Designing a nanobody against a squalene cyclase N-terminal domain

A surface that mixes exposed aromatic and aliphatic side chains with charged ones poses a double problem. A binder must shield the nonpolar groups from water while leaving the charges either solvated or supplied with hydrogen bonds. The site considered here, formed by helices and loops of a squalene cyclase N-terminal domain-containing protein from lamiid plants, is such a surface.

The target sequence is: MDDGRITISAYDTAWIALIEDVNGSDNPQFPSSLQWIIDNQLPDGSWGEAHFCPYDRLLNTLACVIALKSWTTHEDKIAEGIAIIKTLLDMCKLENVESMICGFEVIFPALLERARNLGIEIPSDTPFVKEICAARDLKFERCSNRSKISLVCASREKL

The starting nanobody (VHH) is: EVQLVESGGGLVQAGGSLRLFCAASGFTFSLNIMAWLRQAPGKRREWVALIAFSGNTVYADSVKDRFTISRDNAKNTVSLQMNSLKPEDTAIYFCARHDLSQETLWGQGTQVTVSS

Predicted structure:
């Protein structure tokens, strides 16, 4: 079947862009990935696929903002991204959690912590953020090992 | 305990092919970027290929179109198919994991030698 729509994952690209030159030159190892982020911000300041899902848009946008901030570049794009993240958080409701990707409750809090360490101000005292972090903590408590995270991600991979 | 174990290295003639394997354990494999790096004698380490969470791949220009990285999340393995090998590809090849905290873990490496 024709799946000619090959979509580059903004989330994957952001993480690749974060990789530093292995020889310690304080430059990105993969500068084309960083350039892709620079070139592919959406008109509303977010990153992601054309089909809108607020949870996916939130992850993609936050990852790209972190990548730009980590390299201290394109501060106007960072500011636009932070602004739309605040809007996306208001759109993310716990009643629609079925549209979340597998592992969102592990990935999103980790991205928030990284953003905080970079001085990116994201509202973290919202009911959505608190419930996602509580869900992460509850998952770890109920599972005597860390395989529960793997099961969640494996479900997505099978979809 | 987190471990990365490389295998599949060896001696091969220029123009030949080789497939490297990396077995991973002790972490949530599918939540990690997996990569191959190499270090030739007297040279600094360089990135060769990586494969990210959604399957997005990146290659060094020197190996593009000759090498293919892939991952098998069911077996917790990453592999590197190396075709059209050149003497310049001679190096120790390392498997690497890049996790959500951006920590990089390396394996012990496997030697690849490409003879003229």

Residues are numbered sequentially along each chain, not by an antibody scheme. The target's helices present Tyr11, Trp15, Ile16, Leu18, Val106, Ile107 and Ala110 alongside the charged Asp12 and Arg114, and its loops contribute Ser9, Ile19, Val22 and Phe30. All structures and outcomes here are computed rather than measured, with each change judged by how a model rates the predicted interface. Every mutant is made from, and compared with, the best design so far, called the incumbent.

1. Ser101Asn alters a CDR3 residue that only grazes target Arg114. The change is expected to help, and the mutant becomes the incumbent. In a shifted pose, Asn101 hydrogen-bonds to the backbone of target Ala110 and meets Glu113, while binder Leu100 gains contact with target Ala110 and Arg114. The longer amide probably reaches a backbone partner that serine cannot.

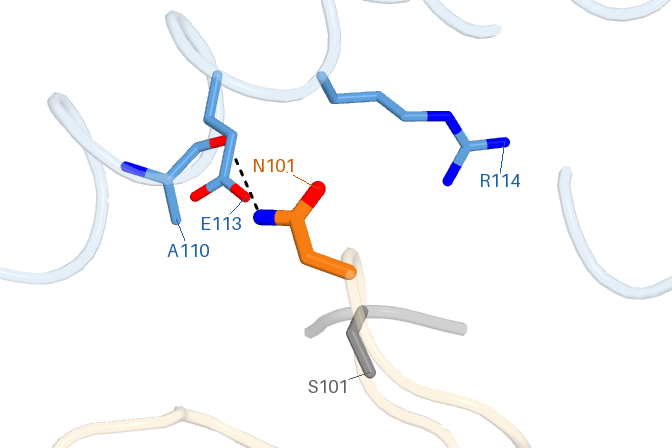
Ser101Asn, with the old side chain in gray, the new one in orange, and target Ala110, Glu113 and Arg114 in blue. Only one of the repeated predictions is pictured each time, with dashes for its possible hydrogen bonds; some don't hold up in repeat predictions, and the text doesn't count them.

2. Leu50Phe + Leu100Phe enlarges two leucines. Leu50 in CDR2 rests on target Ile16 and Phe30, while Leu100 in CDR3 touches target Trp15, Ala110, Leu111 and Arg114, its backbone hydrogen-bonding to the last. The mutant is expected to be a far weaker binder and is set aside. Phe50 keeps the same partners, but Phe100 loses target Ala110 and Arg114 while gaining Leu18. The rings may be too bulky for the previous fit, though neither can be blamed alone.

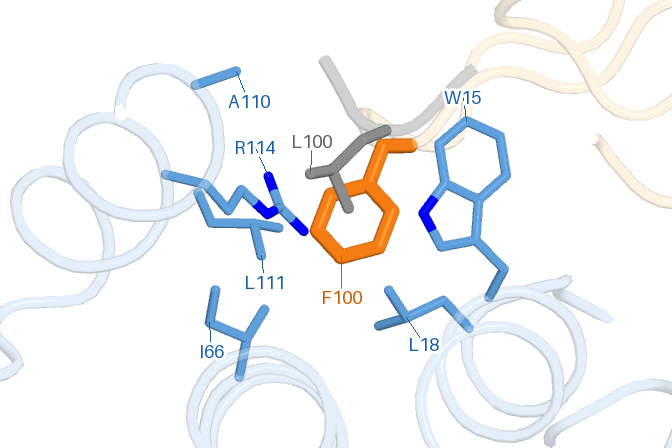
Leu100Phe among target Trp15, Leu18, Ala110, Leu111 and Arg114.

3. Ser54Glu + Val58Ala acts on CDR2, where Ser54 hydrogen-bonds to target Asp12 and Val58 leans on target Phe30. The pair is predicted to be beneficial, and both changes are carried forward. Glu54 hydrogen-bonds to target Ser9, the backbones of binder Phe53 and Glu54 bond to target Asp12, and Ala58 still reaches Phe30. These bonds may outweigh the cost of placing a carboxylate near Asp12, although the smaller residue at 58 could also help the loop settle.

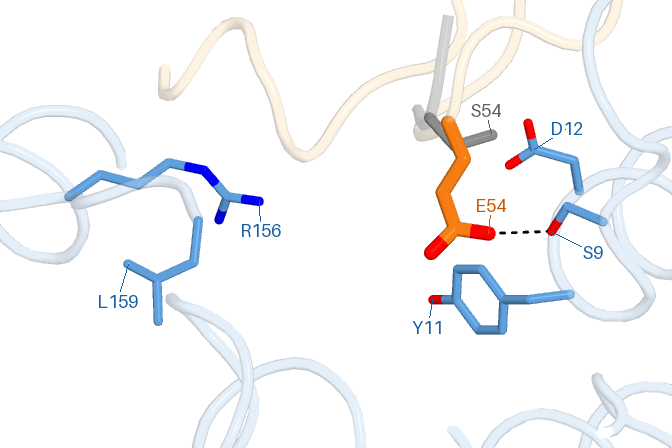
Ser54Glu beside target Ser9, Tyr11 and Asp12.

4. Gly26Glu + Leu100Ser replaces a CDR1 glycine with no stable target contact and the leucine that now lies against target Trp15. By the model, this mutant is much less likely to bind, so the incumbent stands. Glu26 finds no partner. Ser100 still touches Trp15 and its backbone bonds to target Arg114, but binder Gln102 loses both of those residues. Loss of nonpolar bulk at 100 is a plausible cause, though it is not isolated.

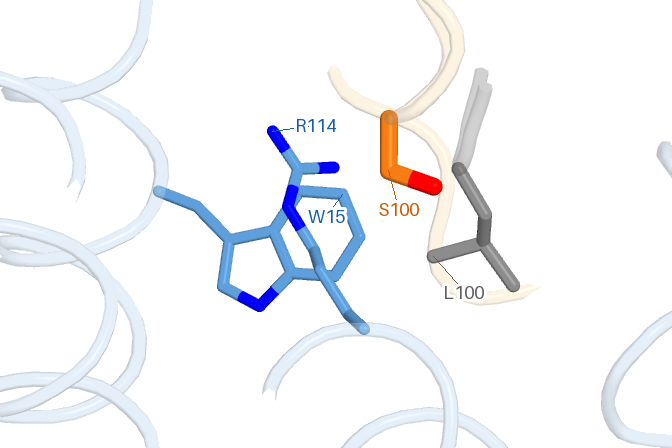
Leu100Ser near target Trp15 and Arg114, with the old binder superposed on the new pose.

5. In Phe27Val + Gln102Lys, the CDR1 phenylalanine has no persistent partner, whereas the CDR3 glutamine contacts target Trp15 and Arg114. The combination is predicted to be strongly deleterious and is dropped. Lys102 loses Trp15 and brings its positive charge close to Arg114, which suggests repulsion. Removing Phe27 might also disturb the nanobody's own loop packing.

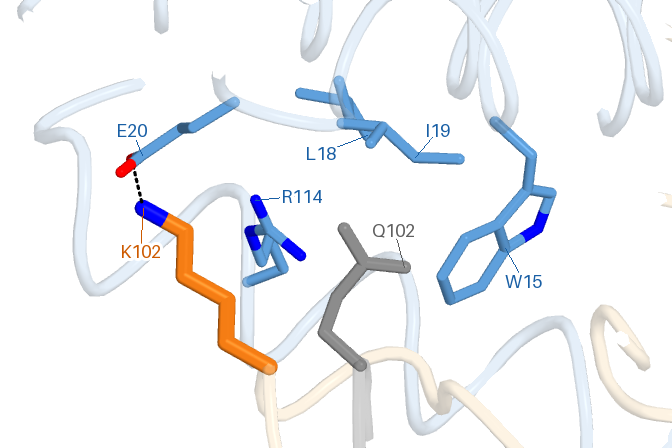
Gln102Lys with target Trp15, Leu18 and Arg114.

6. Gly26Asp puts an acid in place of the CDR1 glycine, which makes no lasting contact with the target. The change is predicted to be neutral and is not kept. Asp26 likewise has no partner, but in the shifted pose binder Phe27 reaches target Phe140, Cys143 and Leu151, while binder Phe53 leaves target Trp15. These gains and losses may cancel.

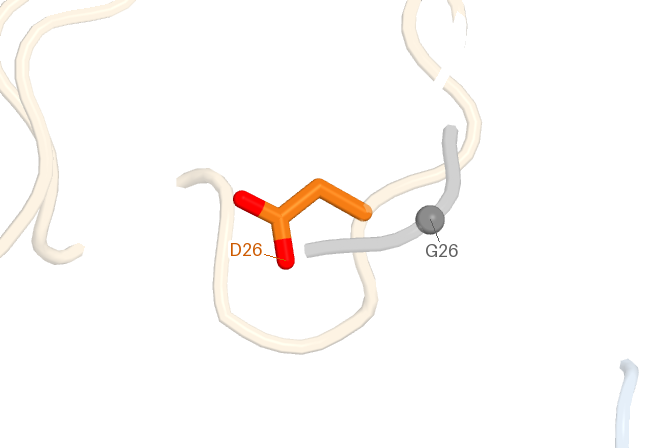
Gly26Asp, with the old binder superposed on the new pose and no target residue near enough to draw.

7. Asn56Gln + Gln102Leu spans CDR2 and CDR3. Asn56 hydrogen-bonds to the backbone of target Thr7 and Ser9 and also engages Ile8 and Asp12, while Gln102 sits against target Trp15 and Arg114. The mutant is about as likely to bind as the incumbent, by the model, and does not replace it. Gln56 exchanges the bond to Thr7 for one to target Thr13, and Leu102 adds target Leu18. Either both changes matter little or their effects offset each other.

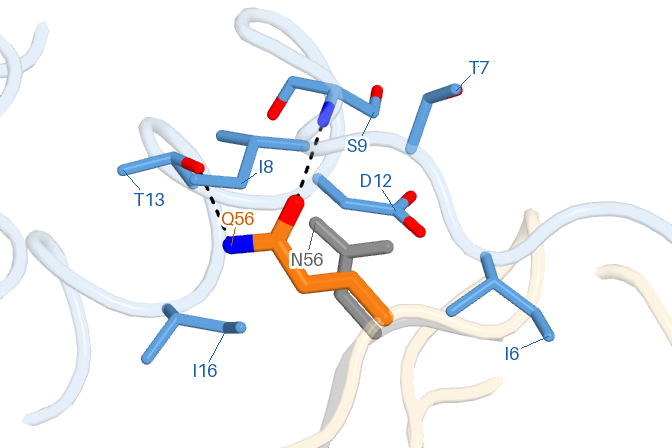
Asn56Gln alongside target Thr7, Ile8, Ser9, Asp12, Thr13 and Ile16.

8. Leu100Met + Gln102Tyr changes two CDR3 residues that touch target Trp15, the glutamine also meeting target Arg114. Together they are expected to hurt considerably, and neither is retained. Met100 nevertheless adds target Ile107, and Tyr102 reaches target Leu18 and hydrogen-bonds to Arg114. These apparently favorable contacts do not explain the result.

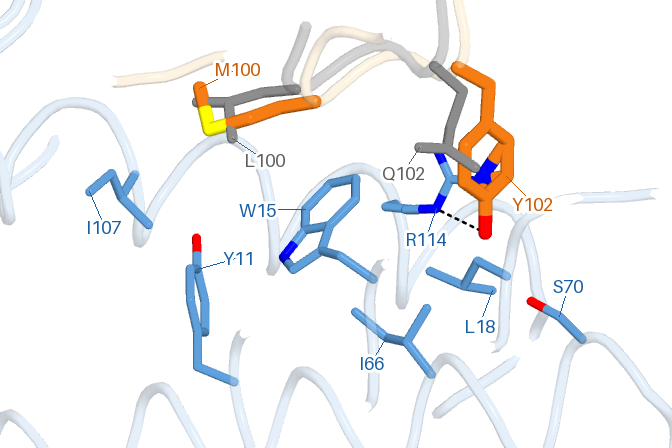
Leu100Met + Gln102Tyr with target Trp15, Leu18, Ile107 and Arg114.

9. His98Ile + Gln102Leu makes CDR3 more aliphatic, replacing a histidine on target Ile19 and the glutamine on target Trp15 and Arg114. The mutant is expected to be a stronger binder and takes over as incumbent. Ile98 stays on Ile19, Leu102 adds target Leu18, and framework Trp47 of the binder gains target Val22 and a hydrogen bond to the Glu20 backbone. Nonpolar side chains plausibly suit this largely nonpolar patch. Since Leu102 brings no net gain in mutant 7, Ile98 or the pairing may be important.

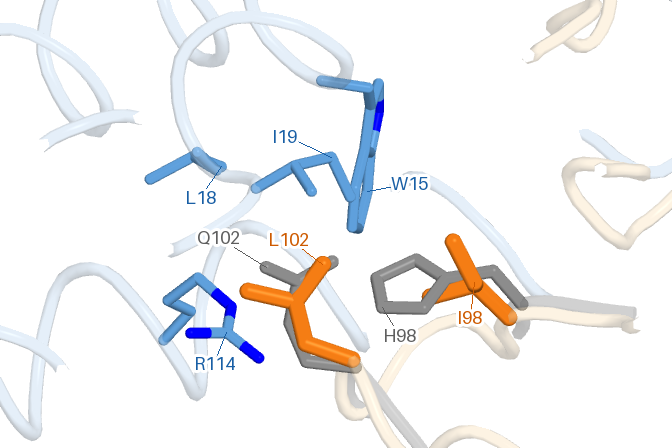
His98Ile + Gln102Leu with target Trp15, Leu18, Ile19 and Arg114.

10. Glu54Arg reverses the charge of a residue that hydrogen-bonds to target Ser9 and lies close to target Asp12. The reversal is predicted to be harmless but no improvement, so Glu54 stays. Arg54 gives up the Ser9 bond, forms a salt bridge with target Asp56 and keeps the backbone bond to Asp12. That backbone interaction may count for more than the sign of the charge.

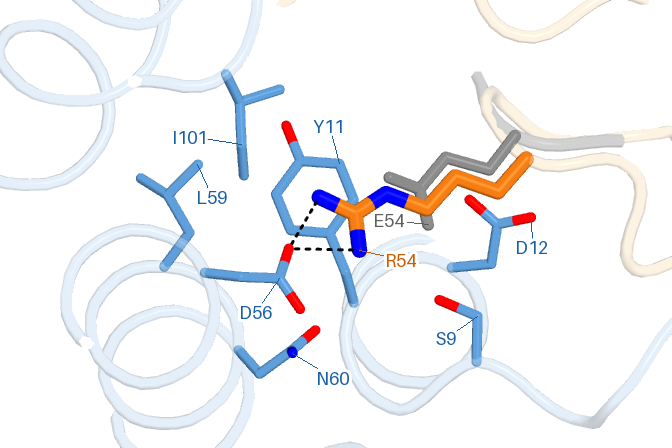
Glu54Arg near target Ser9, Tyr11, Asp12 and Asp56.

11. Asn56Asp + Leu100His replaces an asparagine hydrogen-bonded to target Ser9 and Asp12, and a leucine now nestled among target Trp15, Ile107 and Ala110. The model finds this mutant less likely to bind, and it is discarded. The binder's new Asp56 preserves the hydrogen bonds but puts a negative charge beside target Asp12. His100 bonds to target Tyr11 while losing Ile107 and Ala110. Repulsion, reduced nonpolar contact or both could be responsible.

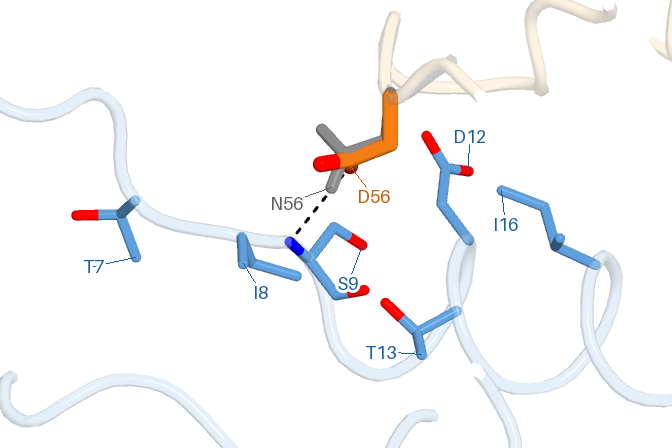
Binder Asn56Asp beside target Ser9, Asp12 and Thr13.

12. Ala52Met lengthens a small CDR2 side chain tucked against target Asp12 and Ile16. This single change is predicted to be very harmful, and alanine is retained. Met52 reaches target Trp15, but the pose moves, breaking the bonds from the binder's Phe53 backbone to Asp12 and from its Glu54 to target Ser9. The extra bulk probably pries the loop away from its polar partners.

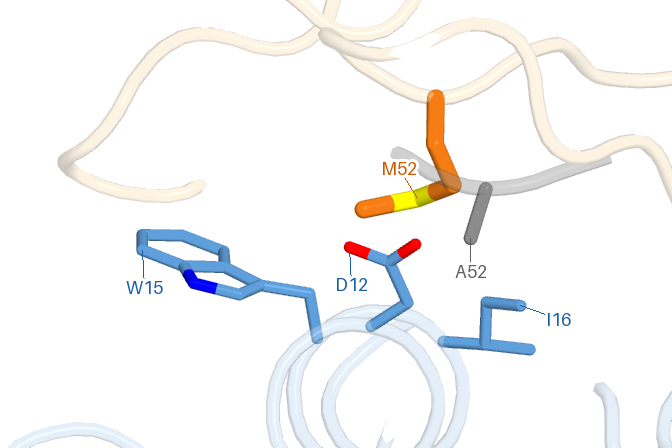
Ala52Met against target Asp12, Trp15 and Ile16.

13. Leu31Asp + Leu102Gln makes two positions polar: Leu31 in CDR1 covers target Val106 and Ile107, and Leu102 covers target Trp15, Leu18 and Arg114. A much weaker binder is expected, which leaves the incumbent in place. Asp31 contacts target Arg156 instead, and Gln102 holds no steady partner. Uncovering both nonpolar patches is the likely cost, in shares that cannot be separated.

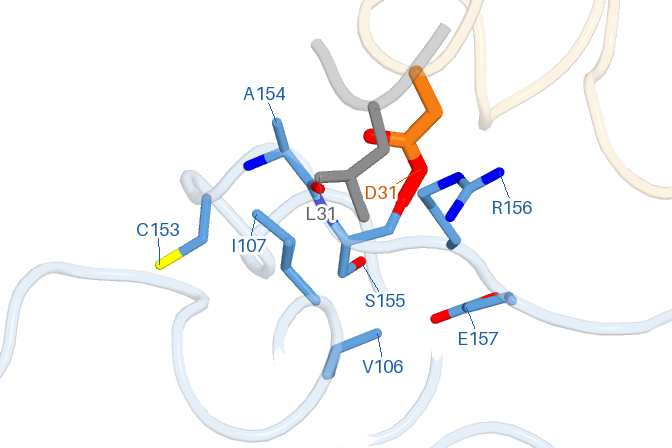
Leu31Asp with target Val106, Ile107 and Arg156.

14. Leu50Ile moves the branch point of a side chain that now touches target Ile19 and Phe30. The change is expected neither to help nor to hurt, and it is not adopted. Ile50 meets the same residues, suggesting that either aliphatic shape of this size fits.

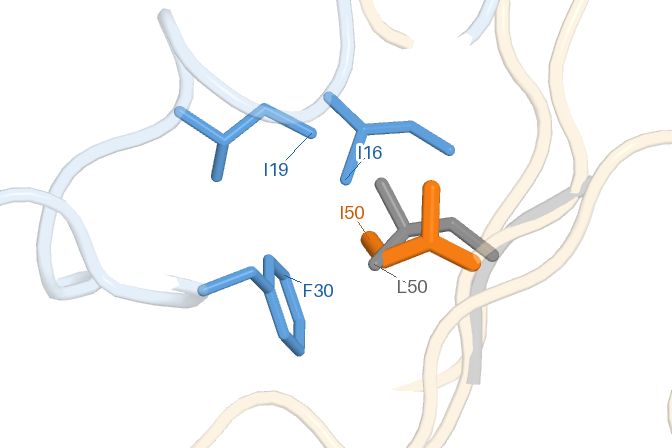
Leu50Ile near target Ile16, Ile19 and Phe30.

15. Phe53Arg replaces a CDR2 residue whose ring lies against target Tyr11 and Trp15 and whose backbone bonds to target Asp12. Predicted to be deleterious, the change is rejected. Arg53 keeps Tyr11 and Asp12 and reaches target Ile107 and the Cys102 backbone, but it leaves Trp15, and binder Ile98 and Leu100 also lose contacts. A flexible cation seems a poor substitute for a ring among aromatic neighbors.

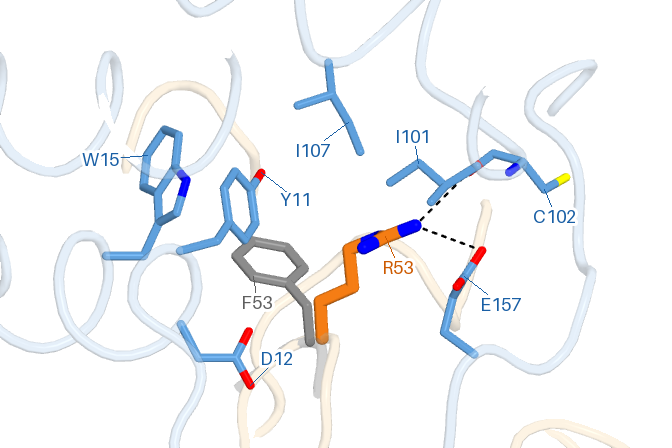
Phe53Arg among target Tyr11, Asp12, Trp15, Cys102 and Ile107.

16. Ile98Val + Leu100Asn trims the isoleucine on target Ile19 and substitutes an amide for the leucine on target Trp15, Ile107 and Ala110. The pair is expected to hurt and is not carried forward. Val98 only brushes Ile19, and Asn100 makes marginal contact with target Trp15 and Arg114. Looser packing at either position could account for the decline.

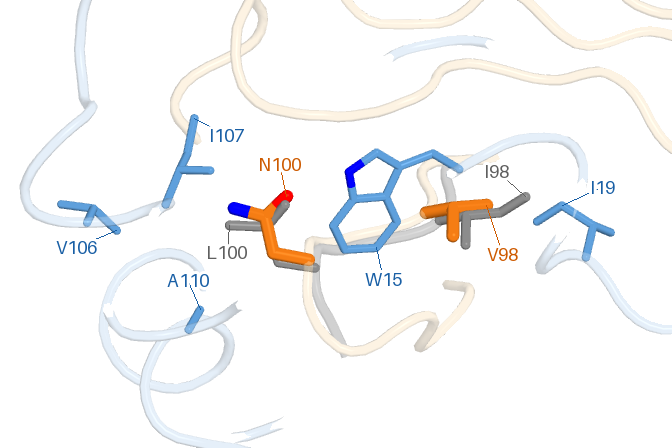
Ile98Val + Leu100Asn with target Trp15, Ile19, Ile107 and Ala110.

17. Phe53Met + Thr57Ile exchanges the ring on target Tyr11 and Trp15, along with a CDR2 threonine that scarcely reaches target Ile16. This mutant is expected to be a weaker binder, so the incumbent remains. Met53 keeps the ring's partners, Ile57 skims target Asp2, and binder Leu50 and Ile98 slip off target Ile19. As in mutant 15, the missing ring may matter, although Ile57 could contribute.

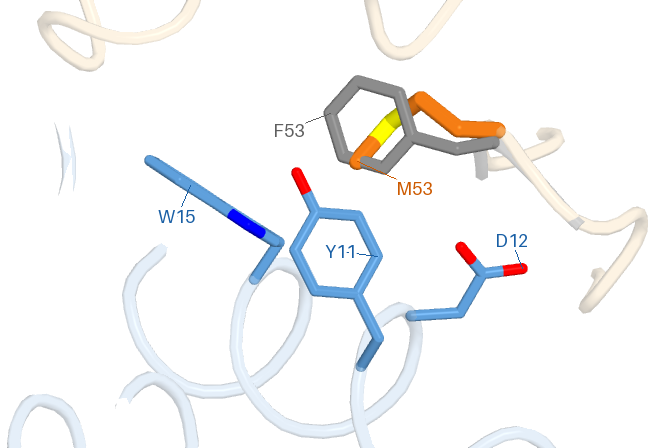
Phe53Met beside target Tyr11, Asp12 and Trp15.

18. Tyr59Asp replaces a CDR2 tyrosine in glancing contact with target Phe30. The predicted effect is neutral, and the tyrosine stays. Asp59 touches Phe30 just as lightly, so the position is probably too peripheral for its chemistry to matter much.

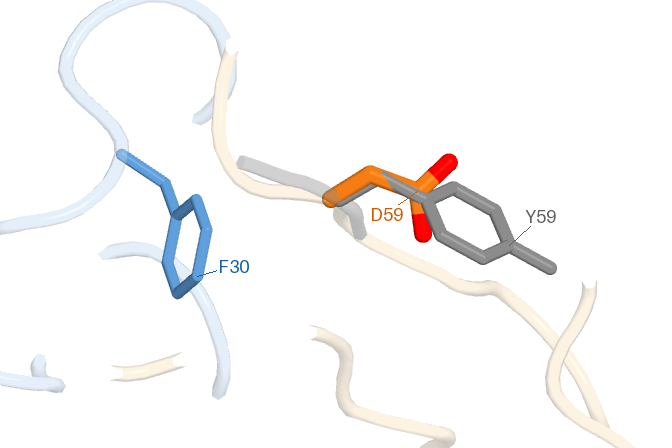
Tyr59Asp near target Phe30.

The best design overall is mutant 9, which carries Ser54Glu + Val58Ala + His98Ile + Ser101Asn + Gln102Leu. By the model, it is far more likely to bind than the starting nanobody, and its interface is predicted with confidence.

Its sequence is: EVQLVESGGGLVQAGGSLRLFCAASGFTFSLNIMAWLRQAPGKRREWVALIAFEGNTAYADSVKDRFTISRDNAKNTVSLQMNSLKPEDTAIYFCARIDLNLETLWGQGTQVTVSS

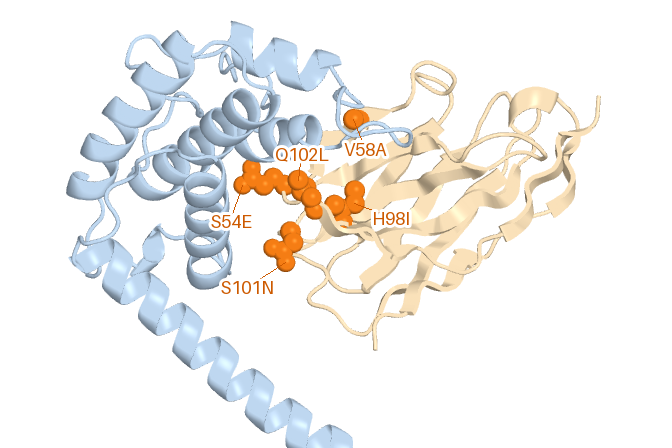
The whole final complex, with the target in pale blue, the binder in pale orange and the side chains that differ from the start as orange spheres.

The predictions favor a binder that covers the target's nonpolar surface with medium-sized aliphatic side chains. Binder Leu100 and Leu102 share target Trp15, Ile98 meets target Ile19, Leu31 covers target Val106 and Ile107, and leucine or isoleucine at 50 lies against target Ile19 and Phe30. Every mutant that replaces Leu100 is predicted to bind less well, although each carries a second change. Beside this patch, asparagine is favored over serine at binder position 101, near target Ala110 and Arg114.

In CDR2, the predictions favor a loop that can offer its backbone to target Asp12, with a small residue at 52, an aromatic ring at 53 against target Tyr11 and Trp15, and probably a neutral amide at 56. Binder position 54 accepts glutamate or arginine, and positions 26 and 59 tolerate aspartate. The clearest things to avoid are bulk at 52 and arginine at 53. Paired changes also caution against polar residues at 31 or 100, a ring at 100, and lysine at 102 beside target Arg114.